Reshaping a nanobody against a RelE/ParE family toxin

The target is a RelE/ParE family toxin, or possibly one domain of it, from a type II toxin-antitoxin system of unclassified Euryarchaeota.

Target sequence: MAKPKLLGIDYAAEAAPVLEEWRRSAREGDGKEKRLAKAKLKSLATFETRAWTNPLTAGDPVAKDRWPGILVRDYGDDIPNLFRFELAERWRGYYSLVGEPGGARVWILYLWDHRMYSKQSGYSKK

The site combines the strand and loop at target residues I9 to A13, a helix and loop spanning R73 to I79, and a strand bearing W107. It mixes acidic side chains with aromatic and small nonpolar ones.

The binder is a 113-residue nanobody, numbered sequentially along its chain. Every structure and outcome here is computed, so even plausible effects on binding remain unmeasured predictions.

The starting sequence, our first working design: DVQLVESGGGLVQPGGSLRLSCAASESIFNSLGMAWYRQGPGEQRELVAVIFRNGRISYADSVKGRFTISRDNAKNMVYLLMSNLRPEDTAVYYCNRNSNGPWGQGTQVTVSS

Modelled complex:
């Protein structure tokens, strides 16, 4: 697939509150909480730069038989693909590159900490 | 070019009801889902309800049982029926696709005796 014109990067309803919590912690958290939130936000900004450069290579493709069950339930056939990326503090993100009139959009569907990622993916991170 | 228009807010007494409406462009309405958010005085914007493209619905715990999200695909409209309103529901309410922006003007809901 040729590199699409990227129209934007959006955060779905399950991911958006996580991002907002990181922003709040970075502004209002105590020392450690603030530092960890800033690290996660910086790693996310680095990912977004990679996605703007080439959304097809910014993350690792996930074979459909490996898609988390909750993702299949919420989105099913409404997304054509799934990619995973790593963030600071052992966080993981999932996004889909979805076609729209004029190009495509990166939809960040989930942002999961280590525990949630292990639970939802059935994969041990140890 | 108008992307999102929220309406239906107002001043209401505790225990009252309001129905919010959101008119969205076809491109916004036909994304991966539509959602309502709210931002109270001095607070962060928070997710209130989402209706996914496949029809599944999710609510914030603070509004479960009191608020109902729905949509009219023929009119590209999404609604939020709010019942048994409380002072803590006071906020500017925003609709959007299932994302973190861009935002419309919002519609003010004020719950005060």
């Amino acid at each position: 697939m040729a590199k699409p014109k990227l129209l934007g990067i959006d955060y779905a309803a399950e991911a958006a509150p996580v991002l907002e919590e990181w922003r709040r912690s970075a502004r209002e958290g105590d020392g450690k909480e603030k530092r960890l939130a800033k690290a996660k936000l910086k790693s996310l900004a680095t990912f977004e730069t990679r996605a703007w450069t080439n959304p097809l290579t910014a993350g690792d493709p996930v074979a459909k038989d490996r898609w988390p069950g909750i993702l299949v339930r919420d989105y099913g056939d409404d997304i054509p693909n799934l990619f995973r990326f790593e963030l600071a503090e052992r966080w993981r993100g999932y996004y889909s590159l979805v076609g729209e009139p004029g190009g495509a959009r990166v939809w960040i569907l989930y942002l999961w900490d280590h525990r949630m990622y292990s639970k939802q993916s059935g994969y041990s991170k140890k | 070019d108008v992307q999102l228009v929220e309406s239906g807010g107002g001043l209401v007494q505790p225990g009252g009801s309001l129905r919010l409406s959101c008119a969205a462009s076809e491109s916004i309405f036909n994304s991966l889902g539509m959602a309502w958010y709210r931002q109270g005085p001095g607070e962060q914007r928070e997710l209130v309800a989402v209706i996914f493209r496949n029809g599944r619905i999710s609510y914030a715990d603070s509004v479960k049982g009191r608020f109902t999200i729905s949509r009219d695909n023929a009119k590209n409209m999404v609604y939020l029926l709010m019942s048994n309103l409380r002072p803590e529901d006071t906020a500017v309410y925003y609709c959007n696709r299932n994302s973190n922006g861009p935002w419309g003007q919002g519609t003010q809901v004020t719950v005060s005796s």

Trial 1. What happens with L32I in CDR1 and S99R in CDR3?

Prediction: The pair comes out behind and is dropped. Binder L32 rested against target Y75, D78, I79 and W107, and binder S99 against target D10 and W107. The variant has no reliable pose, so neither the branching of isoleucine nor the bulk of arginine can be singled out.

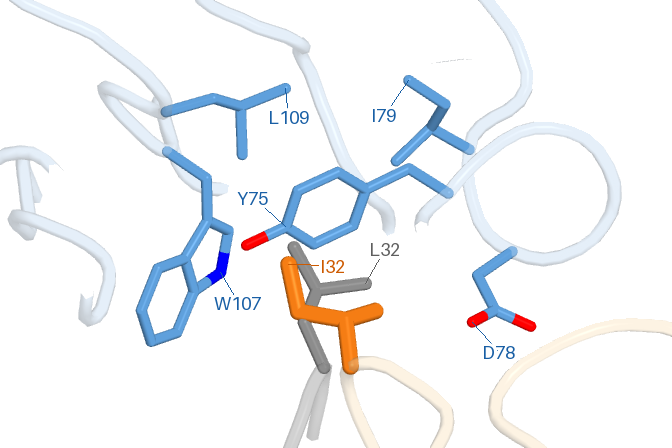
L32I near target Y75, D78, I79 and W107, with the old side chain gray, the new one orange and target residues blue. In every panel, a dashed line is a polar contact in that particular model; the text goes by what most predictions agree on, which may be fewer bonds.

Trial 2. What does G101K in CDR3 do?

Prediction: It comes out far ahead and joins the working design. Glycine made no lasting contact, whereas lysine hydrogen-bonds to the backbone of target I9 and lies against D10. Binder S99 also gains a hydrogen bond to target D10. A long, positive side chain plausibly suits this acidic strand, despite contacts lost at binder N54 and N98.

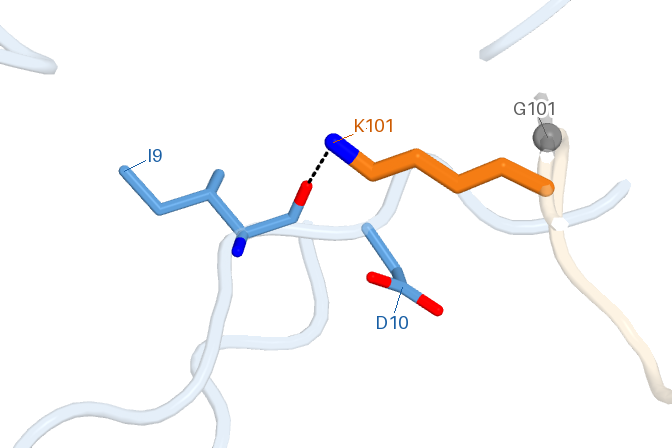
G101K beside target I9 and D10.

Trial 3. How does N98E in CDR3 fare?

Prediction: It is predicted to be harmful and is set aside. Asparagine hydrogen-bonded to target Y75 and the A13 backbone. Glutamate trades those for a backbone bond to target A12, while binder N100 and K101 each lose a bond to the target strand. Its longer, charged side chain may unsettle the loop.

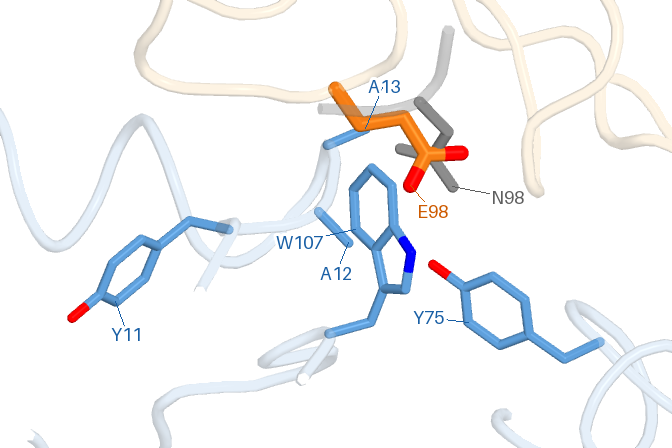
N98E among target Y11, A12, A13, Y75 and W107.

Trial 4. What about F52Y in CDR2 with N98R in CDR3?

Prediction: Together they fall far behind and are discarded. Binder F52 lay against target D74 and Y75, and binder N98 bridged target A13 and Y75. Both replacements are larger and could crowd this patch, but without a dependable pose the cause stays open.

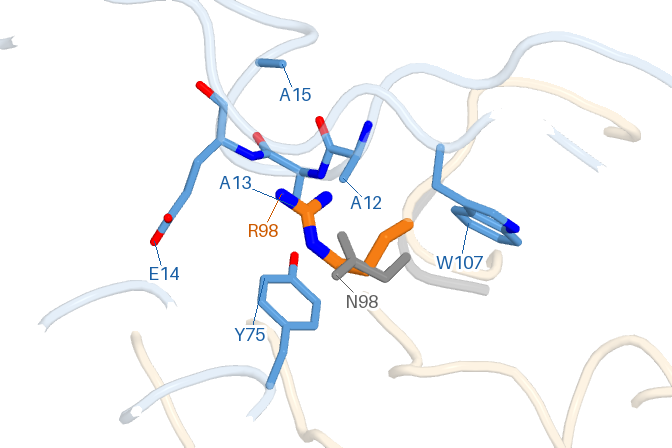
N98R laid onto the earlier pose, near target A12, A13, Y75 and W107.

Trial 5. What follows from R97L in CDR3?

Prediction: It is predicted to be harmless, with no gain, so R97 stays. Arginine formed a salt bridge with target D10 and leaned on W107, but sat near the positive R105. Leucine only grazes target W107. Losing an attraction and a repulsion together may roughly cancel.

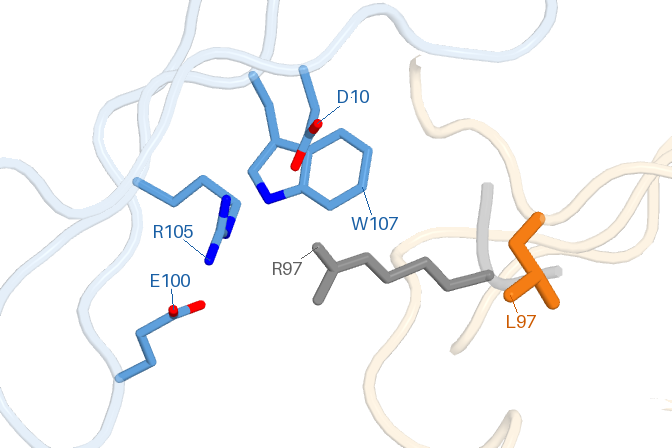
R97L near target D10, R105 and W107.

Trial 6. How does S99R in CDR3 do alone?

Prediction: This substitution comes out behind and is not kept. Serine hydrogen-bonded to target D10 and nestled against W107, while arginine finds no stable partner. The pose moves, and binder N54, N100 and K101 lose hydrogen bonds to the target backbone. Arginine is probably too large here, however attractive its charge.

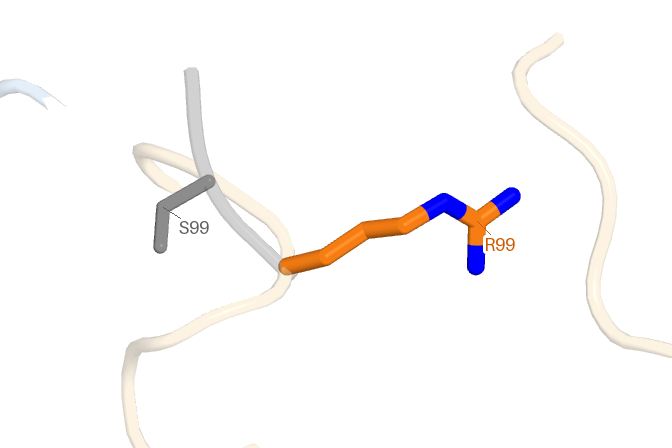
S99R, with the old binder laid onto the new pose and no target residue near enough to draw.

Trial 7. What do R53N in CDR2 and N100I in CDR3 do together?

Prediction: The combination is predicted to be very harmful and is dropped. Binder R53 formed a salt bridge with target D78, and binder N100 held the target Y11 backbone through hydrogen bonds. The substitutions remove a charge and a side-chain amide, but no trustworthy pose emerges to show which matters.

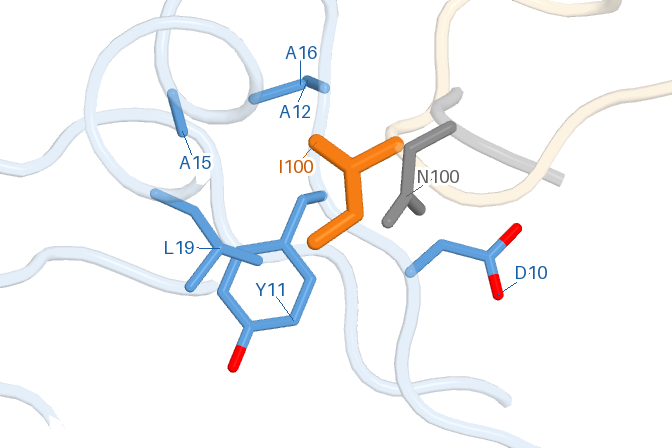
N100I laid onto the earlier pose, near target D10, Y11, A12 and L19.

Trial 8. What is the effect of R53S in CDR2?

Prediction: Serine comes out behind, so R53 remains. The salt bridge to target D78 gives way to a glancing contact, and binder K101 slips off target D10. Serine may be too short to engage D78.

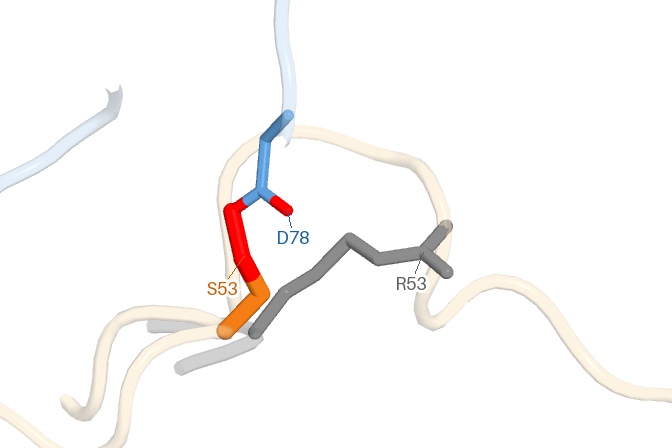
R53S beside target D78.

Trial 9. How does S58K in CDR2 fare?

Prediction: It is predicted to be helpful and enters the working design. Serine had no regular contact with the target. Lysine forms salt bridges with target E14 and D74, so its reach and positive charge probably explain the gain.

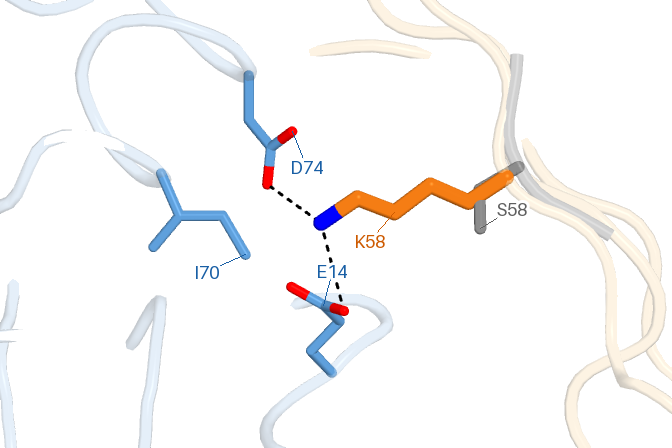
S58K near target E14, I70 and D74.

Trial 10. What does R53N in CDR2 do alone?

Prediction: It comes out about level and is not adopted. In this working design, binder R53 touches target D78 without a salt bridge. Asparagine keeps that contact and adds a hydrogen bond, suggesting that reaching D78 matters more than carrying a charge. It also points suspicion toward N100I in trial 7, though the background differs.

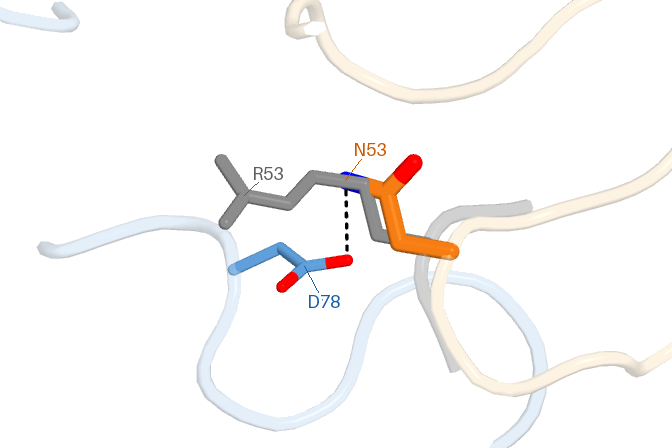
R53N beside target D78.

Trial 11. What happens with N54K in CDR2 and K101G in CDR3?

Prediction: The pair falls behind, and the working design stands. Binder position 54 exchanges a hydrogen bond to the target R73 backbone for contact with D78, while glycine gives up the hold of binder K101 on target I9 and D10. That loss fits trial 2, but either substitution could contribute.

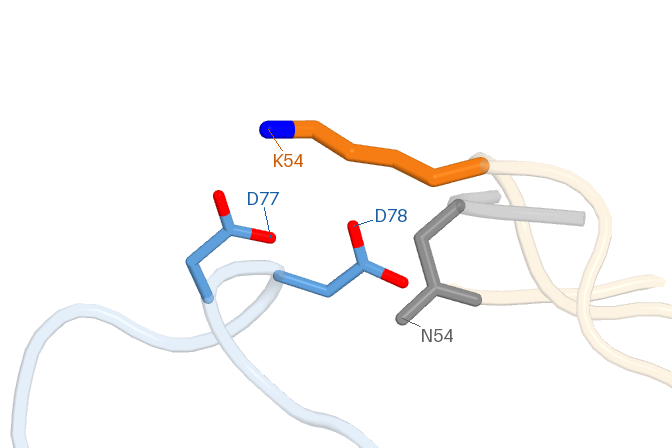
N54K near target D77 and D78, with the old binder laid onto the new pose.

Trial 12. What does G33R in CDR1 do?

Prediction: It comes out far behind and is not retained. Glycine had no persistent target contact, and the arginine variant yields no reliable pose. So large a side chain may not fit the current arrangement.

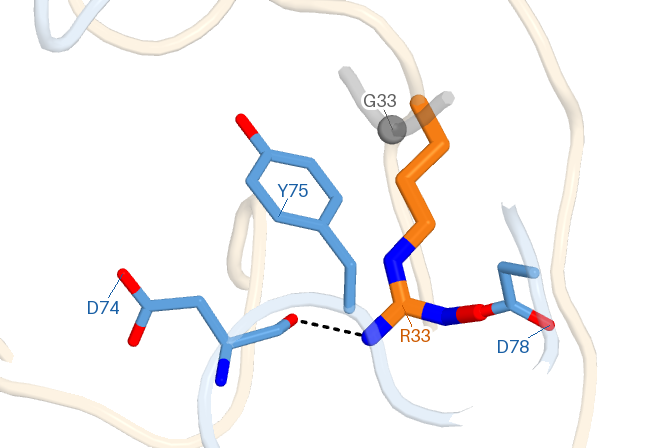
G33R near target D74, Y75 and D78.

Trial 13. How does N100V in CDR3 fare?

Prediction: Valine is predicted to be very harmful and is discarded. Asparagine lay against target Y11 and bonded to its backbone through both main chain and side chain. Valine merely brushes target Y11, L19 and R23, and binder L32, Q44 and R97 lose contacts too. The amide, which valine and isoleucine both lack, probably helps anchor CDR3.

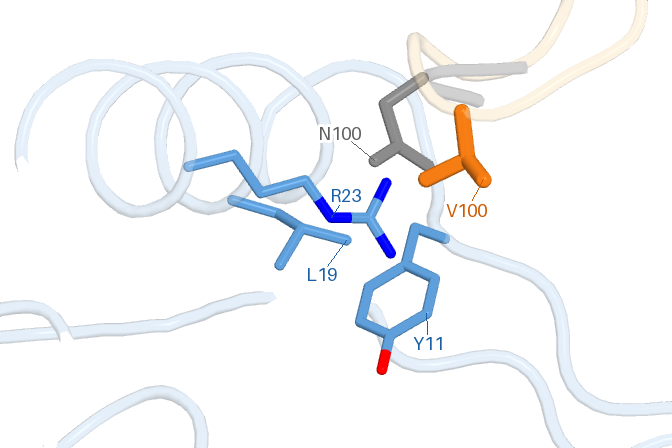
N100V near target Y11, L19 and R23, with the old binder laid onto the new pose.

Trial 14. What about G33R in CDR1 with K101G in CDR3?

Prediction: The pair comes out ahead, and both enter the working design. Binder R33 settles against target W107, whose ring suits a flat guanidinium group, while position 101 releases target I9 and D10. The pose shifts: binder N30, S31 and L32 gain contacts with target P101, E100 and V98 respectively. Binder L32 leaves target Y75, and binder Q44 leaves target E20 and R24. Since G33R fared badly with K101 present, the two long side chains may favor incompatible poses.

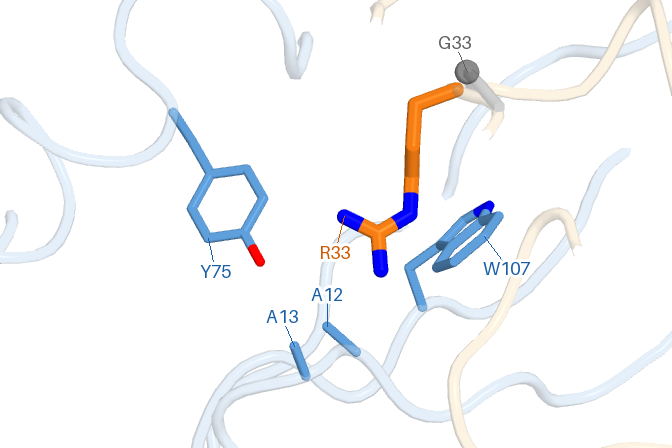
G33R near target A12, A13, Y75 and W107, with the old binder laid onto the new pose.

Trial 15. What is the effect of L32F in CDR1?

Prediction: Phenylalanine falls far behind, so L32 stays. Leucine sat among target D78, I79, V98 and W107. The ring keeps these contacts and adds Y75, but the hydrogen bonds to target E100 from binder S31 and the backbone of residue 32 disappear. The extra bulk may push CDR1 out of position.

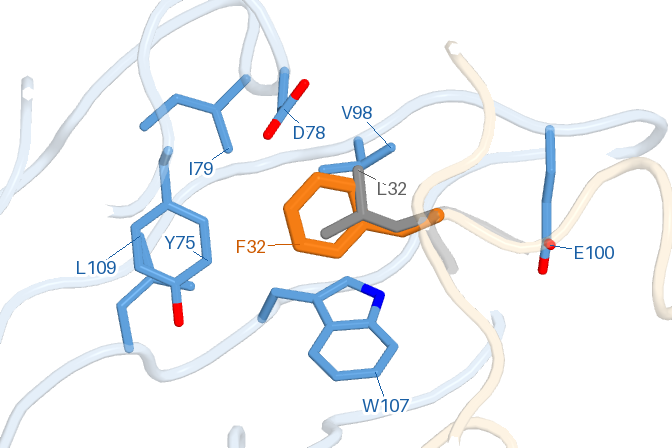
L32F among target Y75, D78, I79, V98, E100 and W107.

Trial 16. What does N54H in CDR2 do?

Prediction: It is predicted to be helpful and is kept. Asparagine hydrogen-bonded to target D78, whereas histidine makes no consistent target contact. These contacts do not explain the gain.

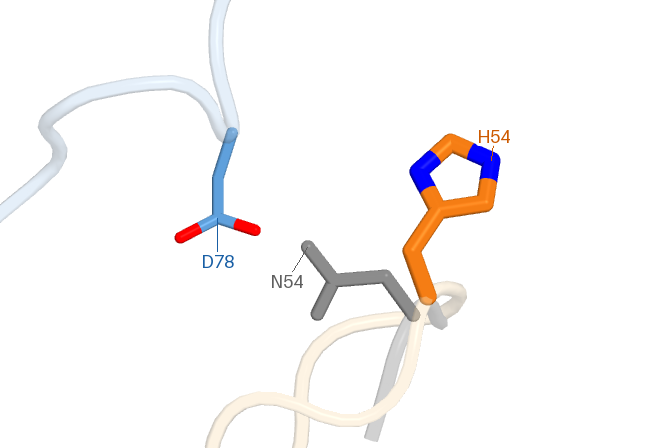
N54H near target D78.

The best design overall carries G33R, N54H and S58K, with position 101 back to glycine. It comes out far ahead of the start in the prediction, with a confidently modelled interface.

Final sequence: DVQLVESGGGLVQPGGSLRLSCAASESIFNSLRMAWYRQGPGEQRELVAVIFRHGRIKYADSVKGRFTISRDNAKNMVYLLMSNLRPEDTAVYYCNRNSNGPWGQGTQVTVSS

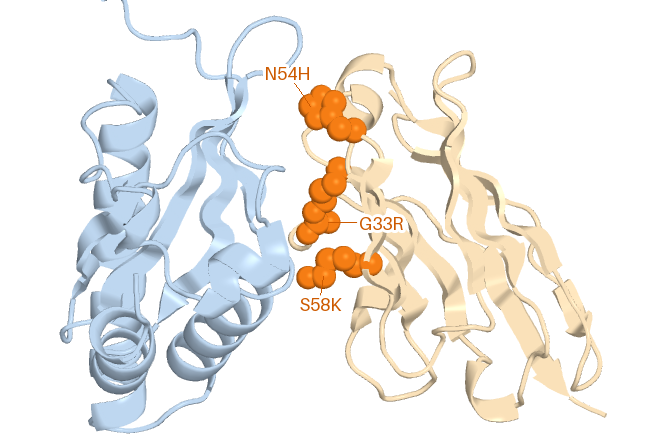
The final complex, with the target pale blue, the binder pale orange and side chains that differ from the start as orange spheres.

What does this target want from a binder? The predictions favor positive side chains facing its acidic helix and loop: binder K58 pairs with target D74, and binder R56 with target D78. Binder R97 pairs with target D10, although leucine did about as well in an earlier pose. Around target W107, they favor leucine at binder position 32 and arginine at 33, the latter with glycine at 101. Binder S31 and the L32 backbone hold target E100, while binder F52 supplies an aromatic contact with target Y75.

Along target D10 to A13, the predictions favor small polar side chains at binder N98, S99 and N100. Binder position 53 does best with a polar side chain longer than serine, and 54 with histidine, for reasons unclear. They disfavor phenylalanine at binder position 32, glutamate at 98, arginine at 99, branched nonpolar residues at 100, and R33 together with K101.